Q: The target is a phage gp6-like head-tail connector protein, with this sequence: MKISLEEAKNYLRVEHSEDDHLIQVMISASEELCSSILRKNLEEVTEEKEVDFLQTIVLFGTAYLYEHREEGGQESLVELLKALLSAHRRDVF

The starting design is a 71-residue minibinder: SRRRRELQAAIRVFQRFIREAEDLGDRLERRAEEEGNNSEEGAQRFERIGNTVLSVLRTALAQIQAALAAL

Modelled complex:
Amino acid sequence: MKISLEEAKNYLRVEHSEDDHLIQVMISASEELCSSILRKNLEEVTEEKEVDFLQTIVLFGTAYLYEHREEGGQESLVELLKALLSAHRRDVF
Amino acid sequence: SRRRRELQAAIRVFQRFIREAEDLGDRLERRAEEEGNNSEEGAQRFERIGNTVLSVLRTALAQIQAALAAL
């Protein structure tokens, strides 16, 4: 599954196009973080409810990166994403 | 005890996660006010994502708090 630039901009509430390339980078970064935590290619997730949840988490991560773009903080985001993905799956601690 | 200290530390960590998620929501809401809402669908997605994330974190926190109370 893929998160479109339009979907991300709607969530971020960004209507101008000045940051389009930056937002694309943030989408890719969020997808890579989730993929690393899950240890799988996100395209392998095909169950509709799991795809919906994963899209939610990827969008959350994108917004986190965008809002903290001047501060850094990827380590804090990884910690938070791990908590979200683990809690959702139940059978992972 | 060690178990009590571990649960207390986890509570502080999840409280921080909740605060960070709430702060992100506040930042996005302020942006919406500054630039205007782009659509009703966008506003609904904003609310759903925030509710989903906070629900997961708050449920986990409640479970940790219950485990501490059971000691």
């Amino acid at each position: 599954m893929k998160i479109s630039l339009e979907e991300a901009k709607n969530y971020l509430r960004v209507e101008h196009s000045e940051d389009d390339h930056l937002i694309q980078v943030m989408i890719s970064a969020s997808e890579e973080l989730c993929s690393s935590i899950l240890r799988k290619n996100l395209e392998e997730v095909t169950e509709e409810k799991e795809v919906d949840f994963l899209q939610t988490i990827v969008l959350f991560g994108t917004a986190y990166l965008y809002e903290h773009r001047e501060e850094g903080g990827q380590e804090s985001l990884v910690e938070l994403l791990k908590a979200l993905l683990s809690a959702h799956r139940r059978d992972v601690f | 005890s060690r178990r009590r200290r571990e649960l207390q530390a986890a509570i502080r960590v999840f409280q921080r996660f909740i605060r960070e998620a709430e702060d992100l929501g506040d930042r996005l809401e302020r942006r919406a006010e500054e630039e205007g809402n782009n659509s009703e669908e966008g506003a609904q997605r904003f609310e759903r994502i925030g509710n989903t994330v906070l629900s997961v974190l708050r449920t986990a926190l409640a479970q940790i708090q219950a485990a501490l109370a059971a000691l």

What is the site like?

A: It is largely helical, with a hydrophobic patch around target Phe53, Phe60, Leu80 and Leu84 and a more polar flank including Tyr11, Arg13 and Glu67. Two binder helices lie across it. All structures and binding effects described here are computed predictions, not measurements. Each variant is compared with its parent, the best design so far, and substitutions always refer to the binder.

Q: What do Phe17Lys and Arg27His do?

A: In helix 1, Phe17 rests against target Glu79, Leu80 and Ala83, while Arg27 hydrogen-bonds to the target's Glu67 backbone and pairs with Glu71. The variant is predicted to be strongly deleterious. No reliable bound arrangement emerges, but putting a charge against a largely hydrophobic surface may contribute.

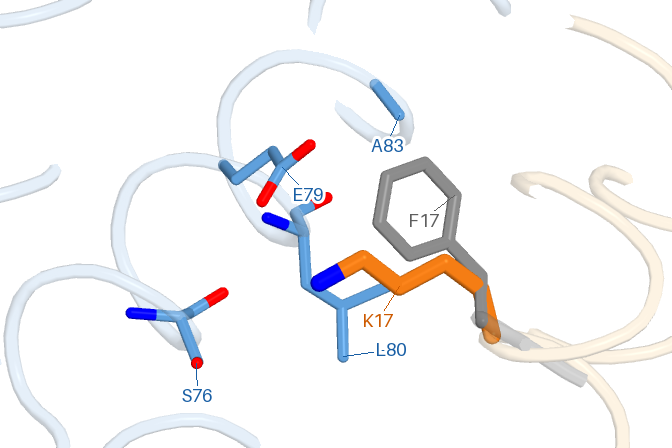
Phe17Lys, overlaid on the parent's pose near target Glu79, Leu80 and Ala83, with the old side chain gray, the new one orange and target residues blue. Each close-up shows one of several predicted models, with close polar atoms joined by dashes; only those that persist from model to model count as bonds in the text.

Q: And Ser39Asn with Arg45Met?

A: Ser39, in the loop, has no stable contact, and Arg45, in helix 2, only grazes target Glu7 and Leu59. This variant greatly outperforms the parent in silico and replaces it. Asn39 meets target Arg13, and Met45 lies against target Asn10 and Tyr11. Binder Glu29 and Asn37 also gain polar bonds to target Arg13. Methionine probably suits the tyrosine ring, though either substitution could drive the gain.

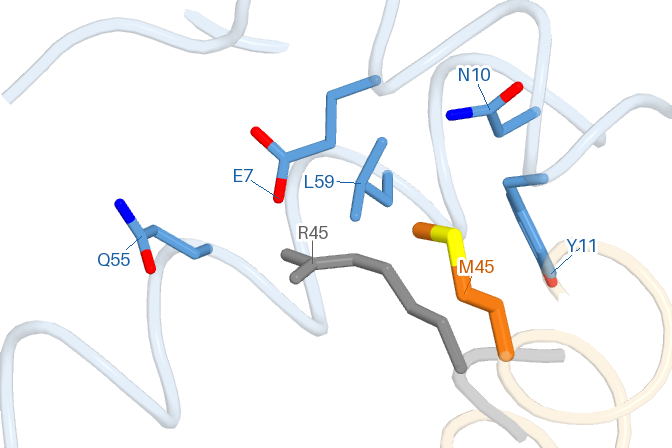
Arg45Met beside target Glu7, Asn10 and Tyr11.

Q: What about Glu35Asp, Ile49Tyr and Gln63Lys?

A: Ile49, in helix 2, sits among target Tyr11, Thr56, Leu59 and Phe60. Glu35 brushes target Arg13, and Gln63 has no steady partner. The combination underperforms badly in silico. Tyr49 loses the Phe60 contact, while Asp35 and Lys63 hardly reach the target. The ring may fit poorly, and a new salt bridge from binder Arg48 to target Asp52 does not compensate.

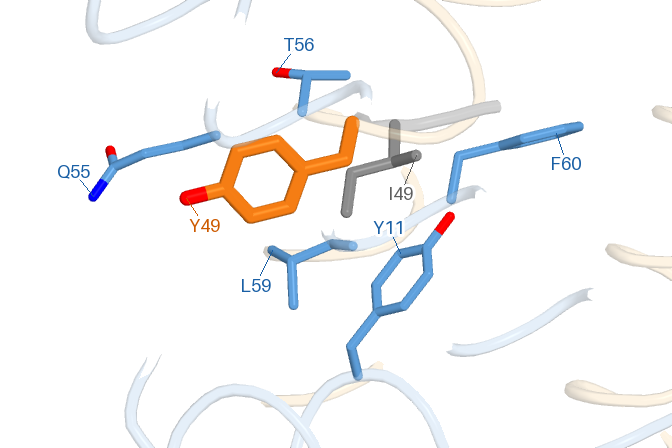
Ile49Tyr among target Tyr11, Thr56, Leu59 and Phe60.

Q: How do Ala21Ser, Arg31Trp and Gly42Glu fare?

A: Ala21 touches target Phe60, and Gly42 skims target Asn10, Tyr11 and Arg13. Arg31, in helix 1, hydrogen-bonds to the target's Leu12 backbone, leans on Tyr66 and forms a salt bridge with Glu67. These substitutions are predicted to be highly deleterious. The binder cannot be placed with confidence, perhaps partly because tryptophan cannot reproduce arginine's polar links.

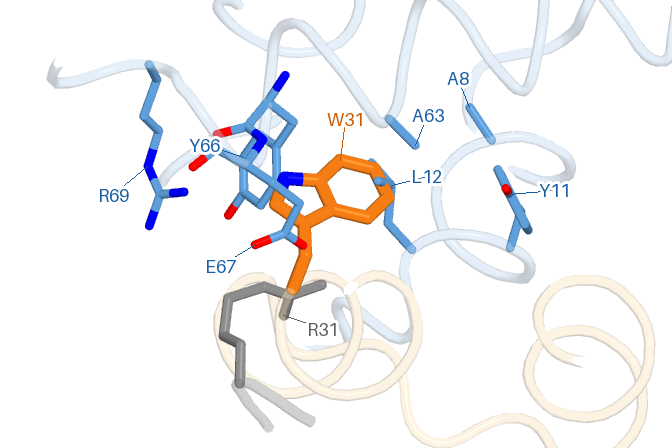
Arg31Trp, overlaid on the parent's pose near target Leu12, Tyr66 and Glu67.

Q: What happens with Arg31Glu, Ala32Met and Ile49Leu?

A: Arg31 links target Leu12 and Glu67, Ala32 touches target Arg13, and Ile49 sits by target Tyr11 and Phe60. In silico, the variant severely underperforms, with no dependable pose. Repulsion between binder Glu31 and target Glu67 is one plausible cause.

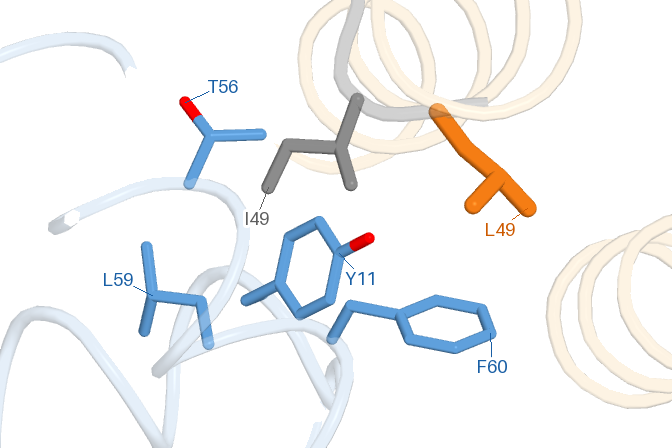
Ile49Leu with target Tyr11, Thr56, Leu59 and Phe60.

Q: And Leu28Tyr, Arg31Tyr and Thr52Tyr?

A: Leu28, in helix 1, nestles against target Tyr11, Leu12, Ala63 and Glu67, beside binder Arg31 and its salt bridge. Thr52, in helix 2, contacts target Phe53 and Thr56. A strongly deleterious effect is predicted. The pose is uncertain, but three large rings may crowd the interface.

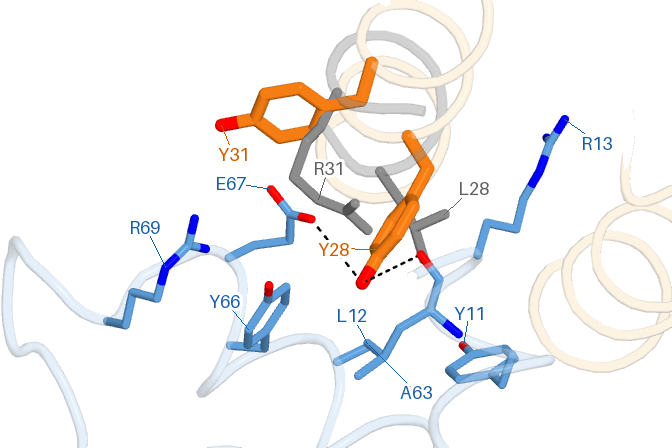
Leu28Tyr and Arg31Tyr near target Tyr11, Leu12 and Glu67.

Q: What comes of Leu28Glu, Glu35Tyr and Asn39His?

A: Leu28 covers target Tyr11 and Leu12, while Asn39 and, faintly, Glu35 touch target Arg13. The variant underperforms in silico. Glu28 gains a salt bridge to target Arg13 but leaves Tyr11, Leu12 and Ala63. His39 hydrogen-bonds to target Asn10, which binder Met45 no longer touches, and Tyr35 finds no partner. The new polar bonds seem not to repay the lost packing.

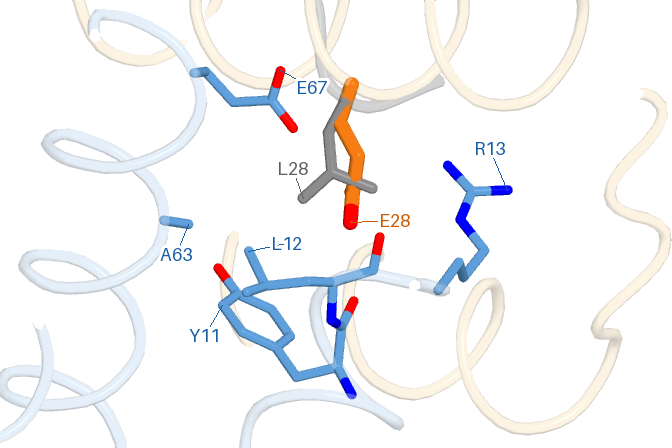
Leu28Glu with target Tyr11, Leu12, Arg13 and Glu67.

Q: How about Arg16Leu, Arg31Phe and Ala32Gly?

A: Arg16 and Arg31 form salt bridges with target Glu79 and Glu67, respectively, and Ala32 abuts target Arg13. The set is predicted to be very deleterious, and no trustworthy pose results. Phenylalanine cannot supply Arg31's polar bonds, and glycine may also loosen helix 1.

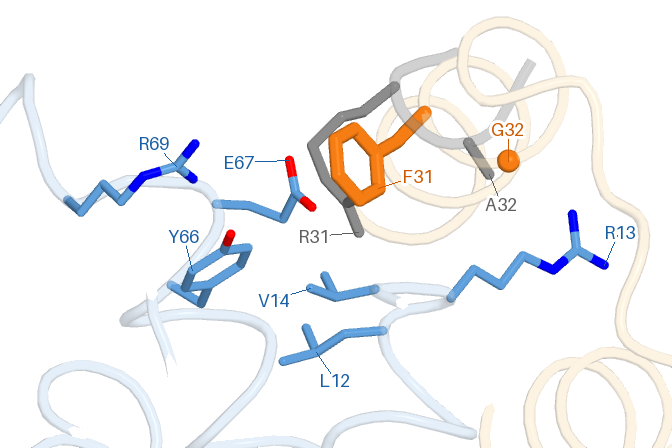
Arg31Phe and Ala32Gly near target Leu12, Arg13 and Glu67.

Q: What do Asp23Thr and Leu24Tyr do?

A: In helix 1, Asp23 just reaches target His68, and Leu24 fits against target Phe60, Ala63, Tyr64 and Glu67. The pair is predicted to be deleterious. Thr23 has no steady contact. Tyr24 keeps leucine's partners and adds a hydrogen bond to target Tyr11, which gains contact with binder Phe46 but loses binder Leu28. The larger ring may disturb neighboring packing.

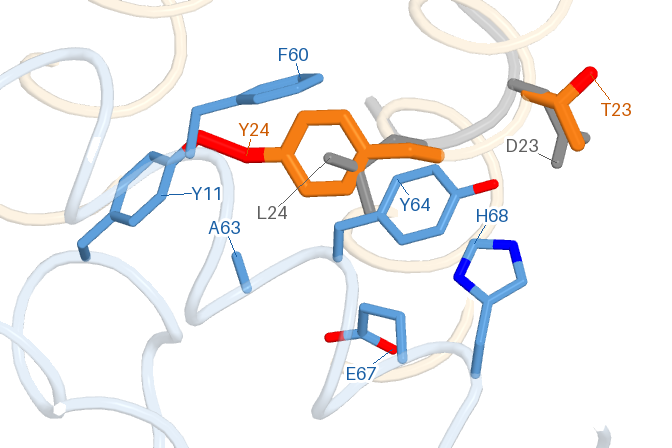
Leu24Tyr and Asp23Thr with target Tyr11, Phe60, Tyr64 and His68.

Q: And Ala21Phe, Asn37Arg and Gly42Leu?

A: Ala21 faces target Phe60, Asn37 in the loop hydrogen-bonds to the target's Arg13 backbone, and Gly42 lies close to target Asn10 and Tyr11. This variant underperforms by a wide margin in silico. It has no convincing pose, possibly because all three substitutions add bulk where room is limited.

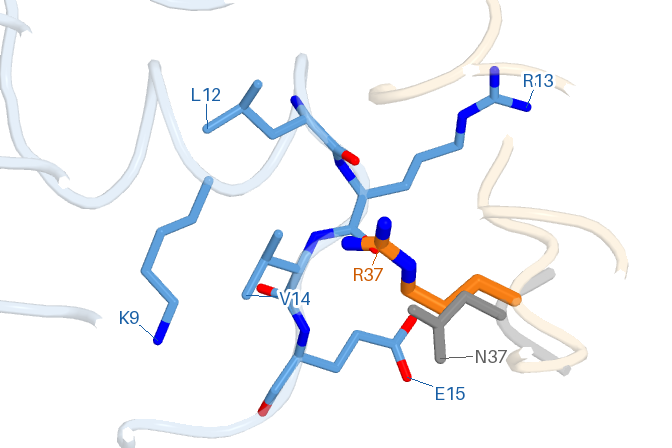
Asn37Arg, overlaid on the parent's pose near target Arg13, Val14 and Glu15.

Q: What follows from Arg27His, Arg31Met and Asn39Ser?

A: Both arginines engage target Glu67, and Asn39 rests on target Arg13. The result is predicted to be strongly deleterious. His27 still hydrogen-bonds to target Glu67 but lacks the Glu71 salt bridge, and neither Met31 nor Ser39 holds a contact. Binder Glu20 and Glu29 also lose their bonds to the target. The thinner polar network probably accounts for the drop.

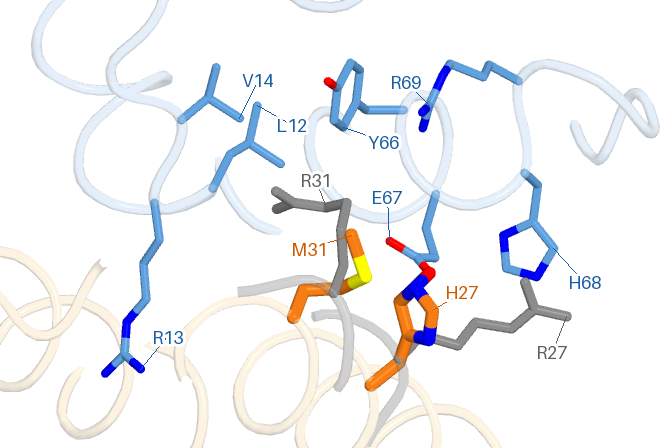
Arg27His and Arg31Met near target Leu12, Glu67 and His68.

Q: How do Arg16Ile, Glu20Arg and Phe46Ala fare?

A: Arg16 pairs with target Glu79, Glu20 hydrogen-bonds to target Ser76, and Phe46, in helix 2, only brushes target Tyr11 and Arg13. The variant is predicted to be highly beneficial and becomes the parent. Ala46 settles against target Tyr11, while Ile16 has no stable contact and Arg20 only marginal ones. Binder Asn37 loses its bond to the target's Arg13 backbone. A smaller residue at 46 may let the helix seat better, though this variant alone cannot show that.

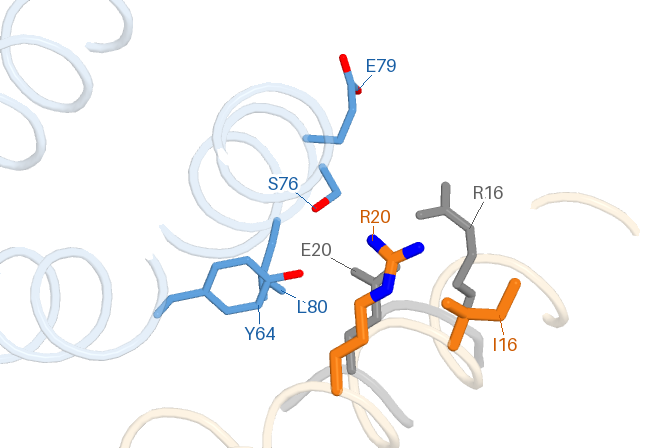
Glu20Arg and Arg16Ile near target Tyr64, Ser76 and Glu79.

Q: What about Leu24Tyr with Ala43Tyr?

A: Leu24 still contacts target Phe60, Ala63, Tyr64 and Glu67, and Ala43, in helix 2, grazes target Arg13. The pair greatly underperforms in silico and yields no reliable pose. Crowding would fit both variants carrying Tyr24, although neither isolates it.

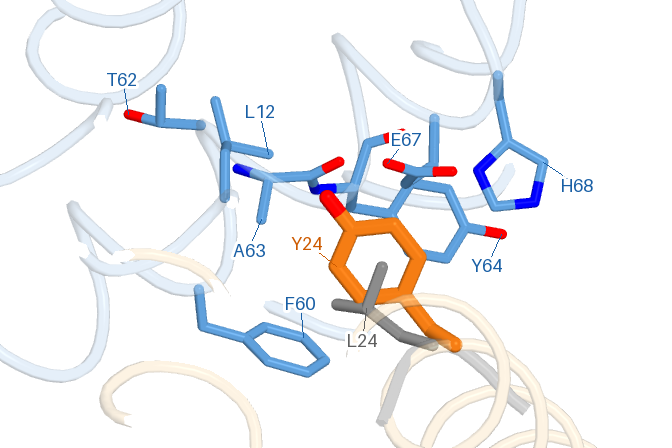
Leu24Tyr, overlaid on the parent's pose near target Phe60, Ala63, Tyr64 and Glu67.

Q: And Leu24Met, Gly42Tyr and Ile49Val?

A: Leu24 and Ile49 meet target Phe60 from different helices, and Gly42 skirts target Asn10, Tyr11 and Arg13. Together the substitutions are predicted to be severely deleterious, leaving the binder's placement unresolved. Tyrosine may be too large for position 42, but the two conservative changes could also cost packing.

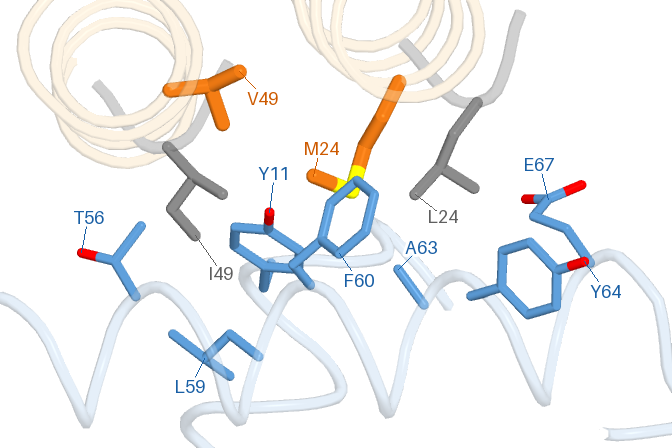
Leu24Met and Ile49Val with target Tyr11, Leu59, Phe60 and Tyr64.

Q: What happens on reverting two positions with Ile16Arg and Arg20Glu?

A: Ile16 has no steady partner, and Arg20 lightly touches target Tyr64 and Ser76. The reversal is predicted to be neutral, so the parent stays. Arg16 regains its salt bridge to target Glu79, and Glu20 makes only glancing contacts. Because Ala46 remains, the earlier gain most likely comes from Phe46Ala.

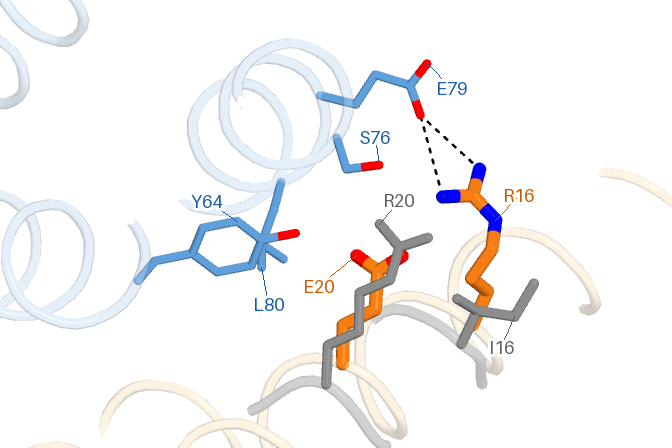
Arg20Glu and Ile16Arg near target Tyr64, Ser76 and Glu79.

Q: What do Val13Arg, Glu29Arg and Ala46Val do?

A: In helix 1, Val13 has no stable contact and Glu29 pairs with target Arg13. Ala46 touches target Tyr11. The variant outperforms the parent in silico and is carried forward. Neither new arginine holds a contact, but Val46 reaches both target Tyr11 and Arg13. Binder Asn37 gains hydrogen bonds to target Arg13 while losing its bond to Glu15, and binder Asn39 loses its bond to target Asn10. Valine may fill the space better without phenylalanine's bulk, but the three effects cannot be separated.

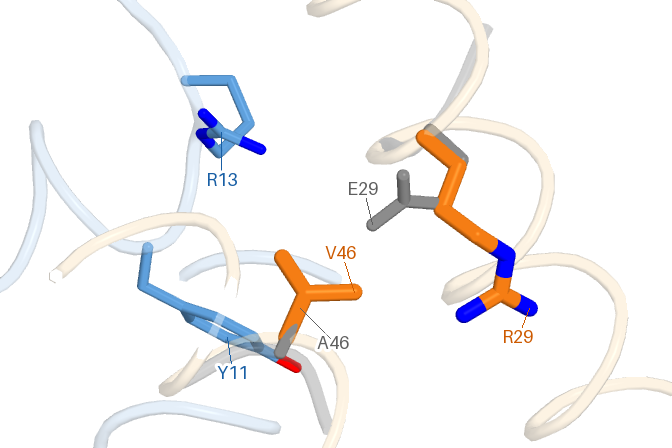
Ala46Val and Glu29Arg beside target Tyr11 and Arg13.

Q: Which design ranks best overall?

A: That variant, which far outperforms the starting design in silico and has a confidently predicted interface. It carries Val13Arg, Arg16Ile, Glu20Arg, Glu29Arg, Ser39Asn, Arg45Met and Phe46Val.

Its sequence is: SRRRRELQAAIRRFQIFIRRAEDLGDRLRRRAEEEGNNNEEGAQMVERIGNTVLSVLRTALAQIQAALAAL

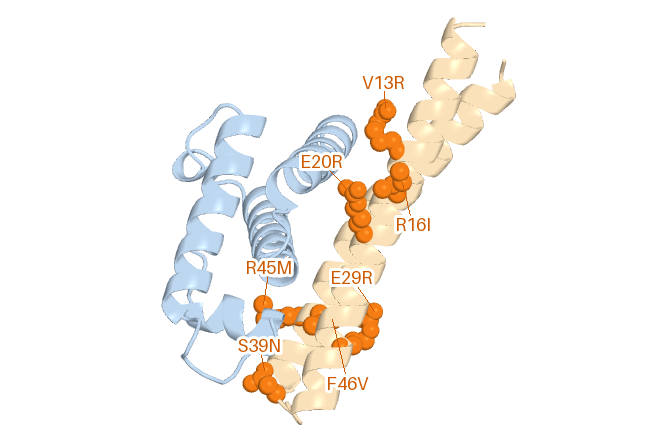
The final complex, with the target pale blue, the binder pale orange and side chains that differ from the start as orange spheres.

Q: What does this target want from a binder?

A: The predictions favor a closely fitted hydrophobic face. Binder Ala21, Leu24, Ile49 and Val53 surround target Phe60, while binder Phe14, Phe17, Thr52, Val56 and Leu57 cover the patch formed by target Phe53, Leu80, Ala83 and Leu84. Around target Tyr11, they favor nonaromatic, nonpolar side chains: binder Leu28, Met45 and valine or alanine at 46.

At the polar flank, they favor binder Arg27 and Arg31 against target Glu67, with Arg31 also reaching the target's Leu12 backbone, and asparagines at binder 37 and 39 beside target Arg13. Salt bridges from binder positions 16 and 29 appear dispensable.

They disfavor replacing binder Arg31, adding charge at 17 or 28, placing aromatic rings at 24, 28, 46 or 49, and enlarging Ala21 or Gly42. Most of these cautions rest on grouped substitutions, so the share due to any one position remains an inference.